Antibody variants against a bacterial cytidine deaminase

The target is a bacterial cytidine deaminase, an enzyme that converts cytidine to uridine. Its site consists of a largely nonpolar helical stretch near the N terminus, together with neighboring strand and loop residues, several of them charged.

Target sequence: MAGTTPAAGLLAAAKALLPLAAARYSNFPVGAVIEDDSGGVHPGVNVESVSYGLTVCAERSALFGALARGARAFRRLAVVAERLKPVLPCGACRQVLLEYAPDLVIVVEGADGRPEEIALRDLLPRPFTRLQPAP

Starting antibody Fv: VH: QVQLVQSGAEVKKPGSSVKVSCKASGGSFSAYLMNWVRQAPGQGLEWMGGILPFFDMANYAQKFQGRVTITADKSTSTAYMELSSLRSEDTAVYYCARLPVVPDEENISNAVWGQGTTVTVSS VL: QSVLTQPPSASGTPGQRVTISCSGSSSNDDLVGINWYQQLPGTAPKLLIYDNNKRPSGVPDRFSGSKSGTSASLAISGLQSEDEADYYCAARRKGTIEVVFGGGIKLTVL

Co-folded model of the target and the binder:
Amino acid sequence: MAGTTPAAGLLAAAKALLPLAAARYSNFPVGAVIEDDSGGVHPGVNVESVSYGLTVCAERSALFGALARGARAFRRLAVVAERLKPVLPCGACRQVLLEYAPDLVIVVEGADGRPEEIALRDLLPRPFTRLQPAP
Amino acid sequence: QVQLVQSGAEVKKPGSSVKVSCKASGGSFSAYLMNWVRQAPGQGLEWMGGILPFFDMANYAQKFQGRVTITADKSTSTAYMELSSLRSEDTAVYYCARLPVVPDEENISNAVWGQGTTVTVSS
Amino acid sequence: QSVLTQPPSASGTPGQRVTISCSGSSSNDDLVGINWYQQLPGTAPKLLIYDNNKRPSGVPDRFSGSKSGTSASLAISGLQSEDEADYYCAARRKGTIEVVFGGGIKLTVL
Repeated sequence: MAGTTPAAGLLAAAKALLPLAAARYSNFPVGAVIEDDSGGVHPGVNVESVSYGLTVCAERSALFGALARGARAFRRLAVVAERLKPVLPCGACRQVLLEYAPDLVIVVEGADGRPEEIALRDLLPRPFTRLQPAP
Repeated sequence: QVQLVQSGAEVKKPGSSVKVSCKASGGSFSAYLMNWVRQAPGQGLEWMGGILPFFDMANYAQKFQGRVTITADKSTSTAYMELSSLRSEDTAVYYCARLPVVPDEENISNAVWGQGTTVTVSS
Repeated sequence: QSVLTQPPSASGTPGQRVTISCSGSSSNDDLVGINWYQQLPGTAPKLLIYDNNKRPSGVPDRFSGSKSGTSASLAISGLQSEDEADYYCAARRKGTIEVVFGGGIKLTVL
């Protein structure tokens, strides 16, 4: 196994995915990578629908692909957008990421272009954790 | 600063295969798209394909689909391009390159080319 | 699919301004951005201009790029003998990582 990938390296990998984003409706390409606990790095891009509620964000795309390849524990997720620095996961992505990777560190490109790291738990401190209605 | 160093010149017979290597030094390898571009004698530049080494994810120009295979070895920071079923018109200089196809301030400083590898196909 | 077309040659004398052209399809719908590469004899190409008109650090300001409709141009002012080279325009095919190169133009400095 090679050494730990620098945060800037994860961001660069996510940037390389931007041309592949399926952002036909918003013209807002987003790329993401998720790093598993073995150091494997998994790609994701946003995939839009005209019904925006059906849109899959880059972060979830990366997670879903990683799960399909058998990864089950995750350390970091880097996310970049072509037109916005920083970009943070939306609320839906924060919720799904927390359910599968509660200790995940989110890596973003700061306004000055330098990596910034944020604990996922700091972005969604009170997640929805069960579907049981209150009595 | 990234530098790309390619393997040496090769002379091949028609119908055989060639595999050219491209070793990156002085920077990150796995996170950057590595492109392969060829140039036949007296001709222009022709994109063959590229790879994102982190993901082992290669894409090929339609003209070369089925004959070209692009791979990467992250442990040695080396990309490879293999072209099979060689013909005389495959005689060319083959370059690896980081091309800024979606440029930003960060990736422009890493837009570098290897020195080229001459492949000659003759009987 | 769209292609990039360049005249095969151009010439100038030291101190002159020359303009090198690059033409795409009428709509340019599937080609995004124009980069310019310089290839000195016997060497690998070098990036001169990216994203139509931007210069990387270290490229002299006498090199400039422009785009109008389907046409792109590289202008070289104050022409020098070391500018004798082949010049290529290039663009990315939209939605892909594919690079499309123009046929190249040989600039001779007399």

HC and LC mark the antibody's heavy and light chains, and numbering is sequential along each chain shown. At the start, HC A31, Y32, F54 and F55 lie against a surface that includes target A12, A13, L17 and V41 to P43. HC D104 pairs with target K15, while LC R92 and I97 meet target P19.

Every structure and every effect on binding described here is computed, not measured. Each trial makes one replacement in the incumbent, the best design so far.

1. What does A to L at position 31 of HC do? It is predicted to be neutral, and the starting design remains the incumbent. In CDR-H1, alanine touches target G9, A12 and A13, whereas leucine touches only the last two. LC R92 and G95 gain hydrogen bonds to the backbone of target P19, but HC F54 loses target T5 and HC F55 loses target V41 and H42. These shifts may offset one another.

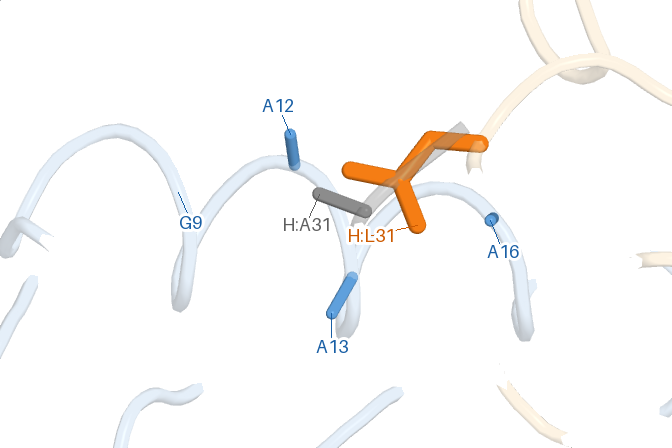
A to L at HC position 31, with the old side chain gray, the new one orange, and target G9, A12, A13 and A16 blue. Throughout, dashed lines are the polar contacts of just the one model drawn; only those that persist from model to model count as bonds in the text.

2. How does M to Y at position 57 of HC fare? Predicted binding is about the same, so methionine stays. This CDR-H2 residue only grazes target L17 and L20. Tyrosine makes fuller contact with L20, but that apparently adds too little to matter.

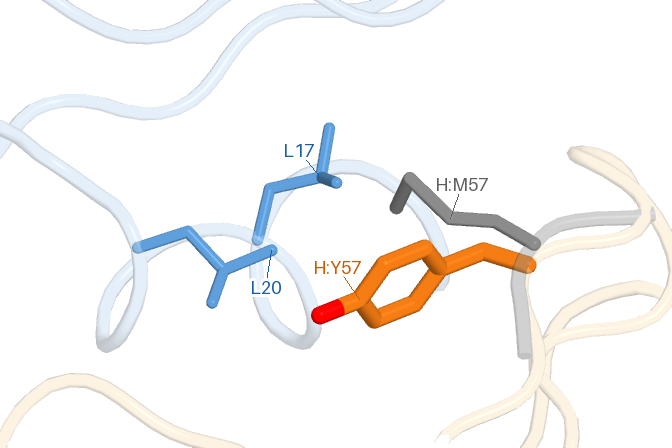
M to Y at HC position 57, with target L17 and L20.

3. What follows from N to F at position 107 of HC? Predicted affinity increases greatly, and the variant becomes the incumbent. The CDR-H3 asparagine has no consistent partner on the target, whereas phenylalanine rests against target K15 and A16. Its ring plausibly covers the lysine's hydrocarbon stem and the alanine's methyl group. Contacts gained elsewhere may contribute: HC P103 meets target E82, HC D104 lies against target K15, and LC D51 forms a salt bridge with target R83. HC A31 loses touch with target G9.

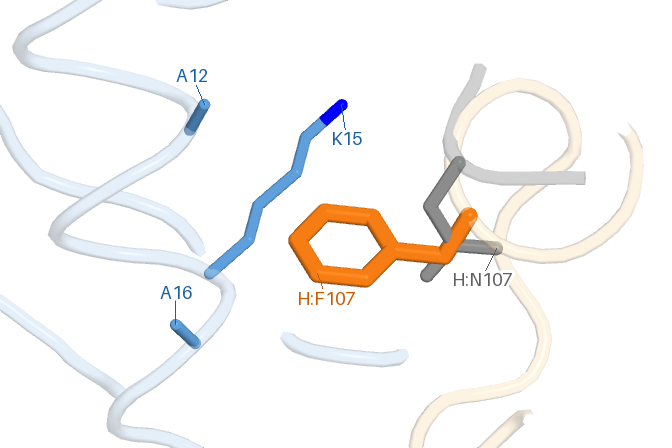
N to F at HC position 107, with target A12, K15 and A16.

4. What is the effect of D to Q at position 104 of HC? Predicted affinity is essentially unchanged, and aspartate is retained. In CDR-H3, it forms a salt bridge with target K15 but also sits near the negative charge of target E109. Glutamine instead hydrogen bonds to K15 and the backbone of target E82, while HC E106 now comes close to E109. One set of polar interactions seems to be traded for another of similar worth.

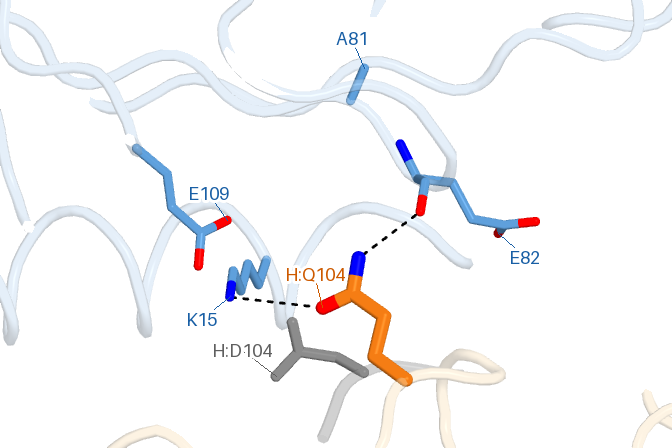
D to Q at HC position 104, with target K15, A81, E82 and E109.

5. How does P to N at position 103 of HC compare with the incumbent? The replacement is predicted to be neutral and is not kept. The CDR-H3 proline rests against target E82, which asparagine hardly reaches. The salt bridge from LC D51 to target R83 disappears, as do the contacts of HC L52 with target A16 and HC V102 with target L18. The contacts do not explain why these losses cost so little.

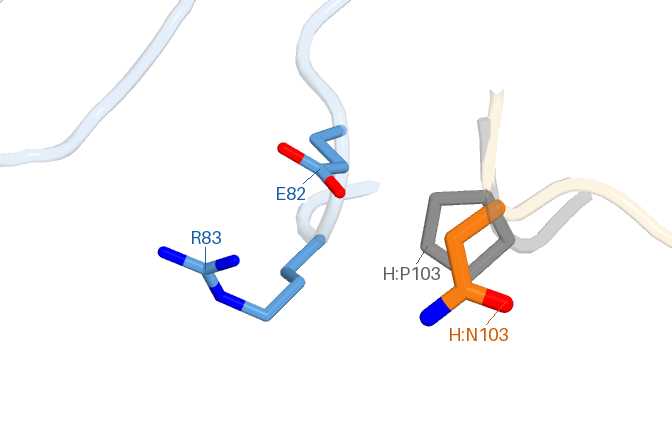
P to N at HC position 103, with target E82 and R83.

6. What happens with K to E at position 54 of LC? Predicted binding holds level, and lysine stays. This CDR-L2 lysine is near another positive charge, target R83. Glutamate removes that pairing but forms no lasting contact of its own, which suggests that the repulsion is mild, perhaps screened by water.

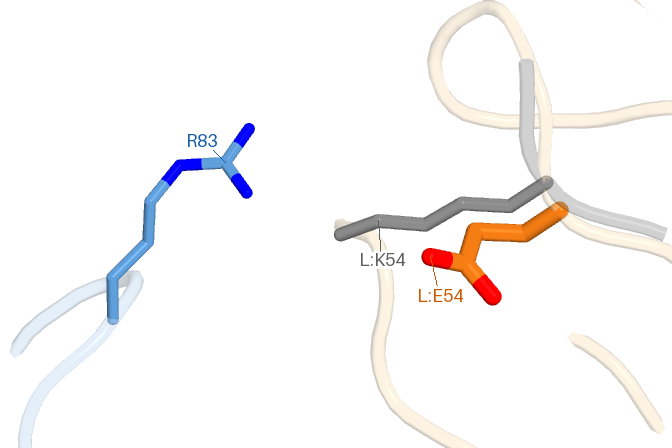
K to E at LC position 54, with target R83.

7. What does A to T at position 31 of HC do? Predicted binding is stronger, and threonine is carried forward. Both residues touch target A12 and A13, so the contacts offer no clear explanation. Since leucine is neutral here, albeit in an earlier incumbent, added bulk alone is an unlikely cause. Threonine's compact branching or its hydroxyl may suit the position.

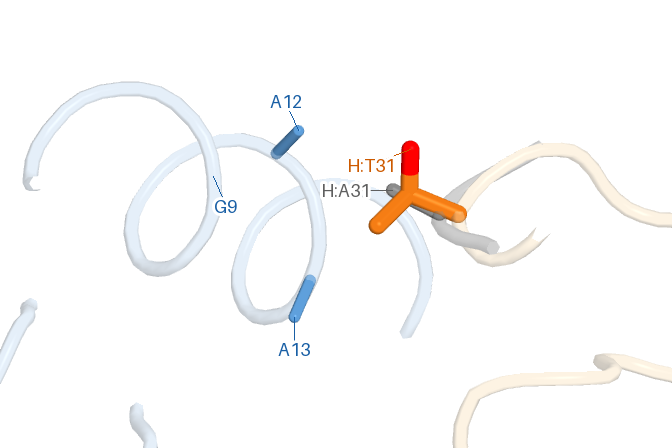
A to T at HC position 31, with target G9, A12 and A13.

8. How does I to Y at position 97 of LC fare? It is predicted to be beneficial and gives a new incumbent. At this stage the CDR-L3 isoleucine touches only target L20. Tyrosine spans target P19 and L20 and hydrogen bonds to the backbone of target A16. Either the broader nonpolar contact or the hydrogen bond could be responsible, and this trial alone cannot separate them.

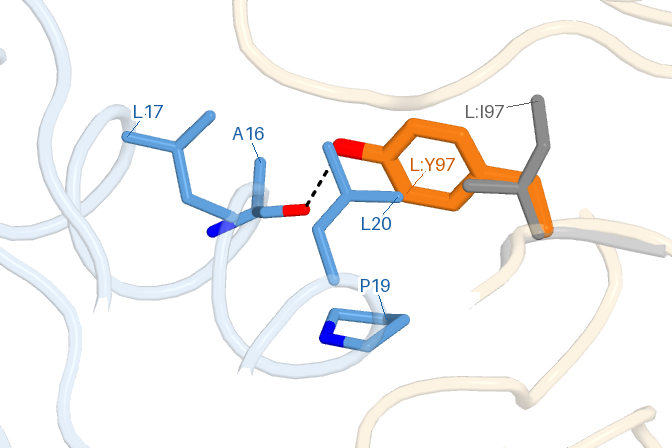
I to Y at LC position 97, with target A16, L17, P19 and L20.

9. What comes of V to I at position 101 of HC? There is no appreciable change in predicted affinity, so valine remains. Both side chains reach from CDR-H3 to target P19, and the extra carbon finds no additional partner.

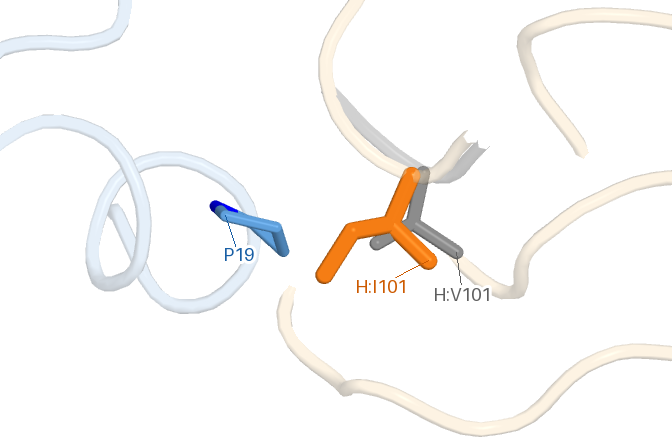
V to I at HC position 101, with target P19.

10. What is the effect of Y to R at position 97 of LC? Predicted affinity decreases, and the incumbent keeps tyrosine. Arginine still touches target P19 but loses target L20 and the hydrogen bond to target A16. A flexible, charged side chain is probably a poor cover for this nonpolar patch. New contacts from HC M57 to target L17 and P43 evidently do not compensate.

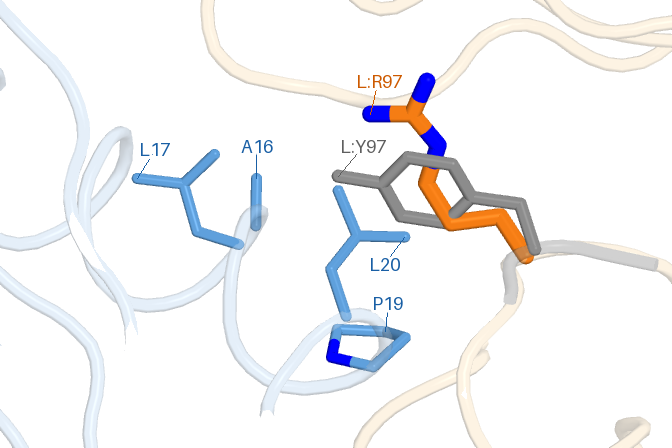
Y to R at LC position 97, with target A16, L17, P19 and L20.

11. What happens with Y to F at position 97 of LC? This is predicted to be neutral, and tyrosine stays. Phenylalanine covers target P19 and L20 but lacks the hydroxyl for bonding to target A16. Elsewhere, HC M57 gains target L20, HC V102 gains target K15, and HC V101 loses P19. Taken with the isoleucine and arginine variants, this suggests that a ring spanning both P19 and L20 matters more than the hydrogen bond.

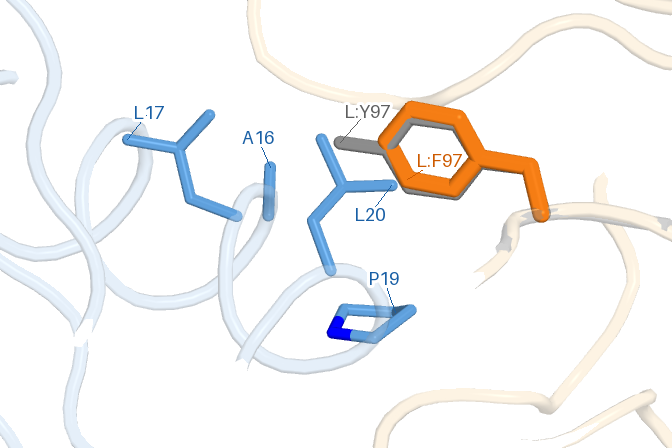
Y to F at LC position 97, with target A16, L17, P19 and L20.

12. What follows from P to T at position 103 of HC? Predicted binding is neither stronger nor weaker, leaving proline in place. Threonine only brushes target E82, while HC V102 gains contact with target K15. As with asparagine, loosening the contact with E82 seems to matter little.

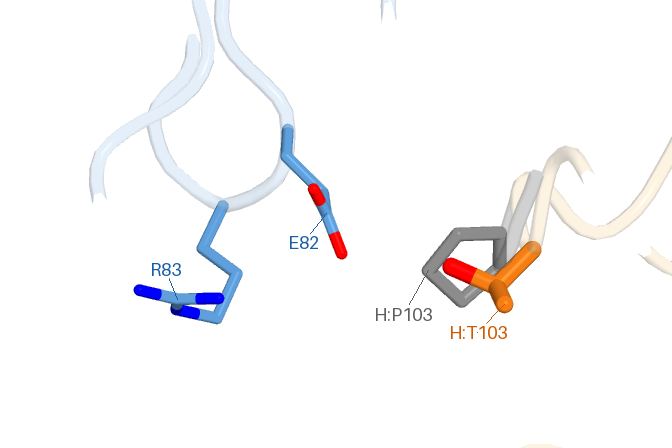
P to T at HC position 103, with target E82 and R83.

13. How does L to V at position 33 of HC compare? Predicted affinity stays about level, and leucine is retained. Neither residue at this CDR-H1 position engages the target consistently, which probably explains the tolerance. HC V102 again picks up target K15, without evident benefit.

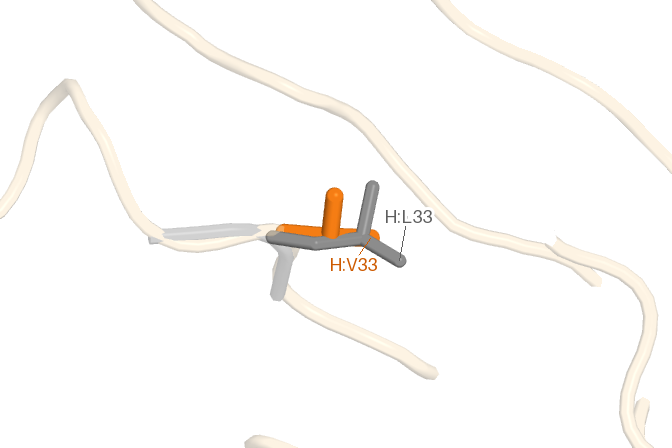
L to V at HC position 33, with no target residue near enough to be drawn.

14. What does F to I at position 55 of HC do? Predicted binding is weaker, so phenylalanine stays. From CDR-H2, its ring bridges target A13 and L17 on the helix and V41, H42 and P43 on a strand. Isoleucine keeps only P43. HC F54 gains target L17 and V33 while losing T5, and HC M57 gains target L20, but this apparently falls short. Being hydrophobic seems insufficient here without the ring's breadth.

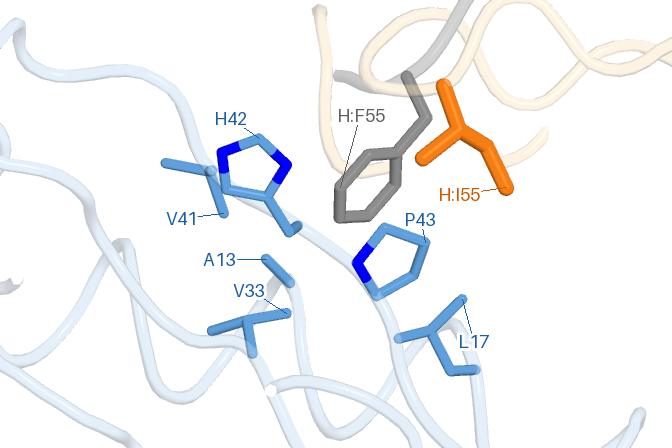
F to I at HC position 55, with target A13, L17, V33, V41, H42 and P43.

15. What comes of F to N at position 54 of HC? The replacement is predicted to be deleterious, and the incumbent stands. This CDR-H2 phenylalanine touches target T5, A13 and V41, of which the smaller, polar asparagine keeps only V41. HC T31 and F55 also lose target A13, and HC V102 loses target P19. The ring may therefore both cover nonpolar surface and help seat the surrounding loops.

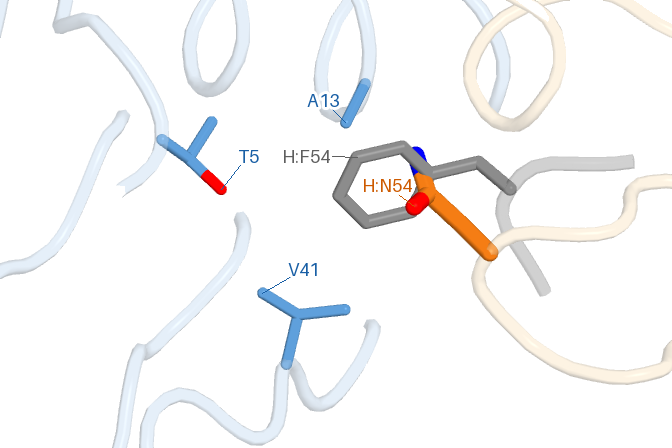
F to N at HC position 54, with target T5, A13 and V41.

The best design of the series combines N to F at HC position 107, A to T at HC position 31 and I to Y at LC position 97. Its predicted binding is much stronger than that of the start, and its interface is modelled with confidence.

Final sequence: VH: QVQLVQSGAEVKKPGSSVKVSCKASGGSFSTYLMNWVRQAPGQGLEWMGGILPFFDMANYAQKFQGRVTITADKSTSTAYMELSSLRSEDTAVYYCARLPVVPDEEFISNAVWGQGTTVTVSS VL: QSVLTQPPSASGTPGQRVTISCSGSSSNDDLVGINWYQQLPGTAPKLLIYDNNKRPSGVPDRFSGSKSGTSASLAISGLQSEDEADYYCAARRKGTYEVVFGGGIKLTVL

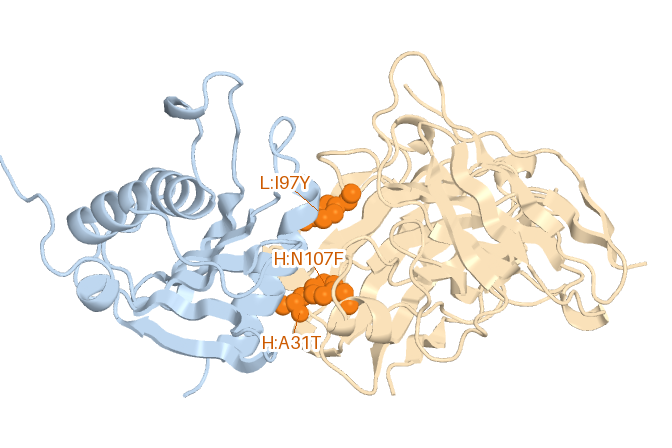
The final complex, with the target pale blue, the antibody pale orange and the side chains that differ from the start as orange spheres.

Against this target, the predictions favor aromatic rings along the helical stretch and its adjoining strand. They favor phenylalanine at HC 107 against target K15 and A16, phenylalanines at HC 54 and 55 over target A13 and the strand around V41, and tyrosine or phenylalanine at LC 97 across target P19 and L20. At HC 31, facing target A12 and A13, they prefer threonine to alanine. LC R92, G95 and T96 also hydrogen bond to the backbone of target P19, though no trial tests those positions.

The predictions argue against asparagine at HC 54 or 107, isoleucine at HC 55 or LC 97, and arginine at LC 97. They are indifferent to the replacements tried near target E82, R83 and E109, and to those at HC 33, 57 and 101. An added ring is thus not favored everywhere: those that improve predicted binding each span more than one target residue.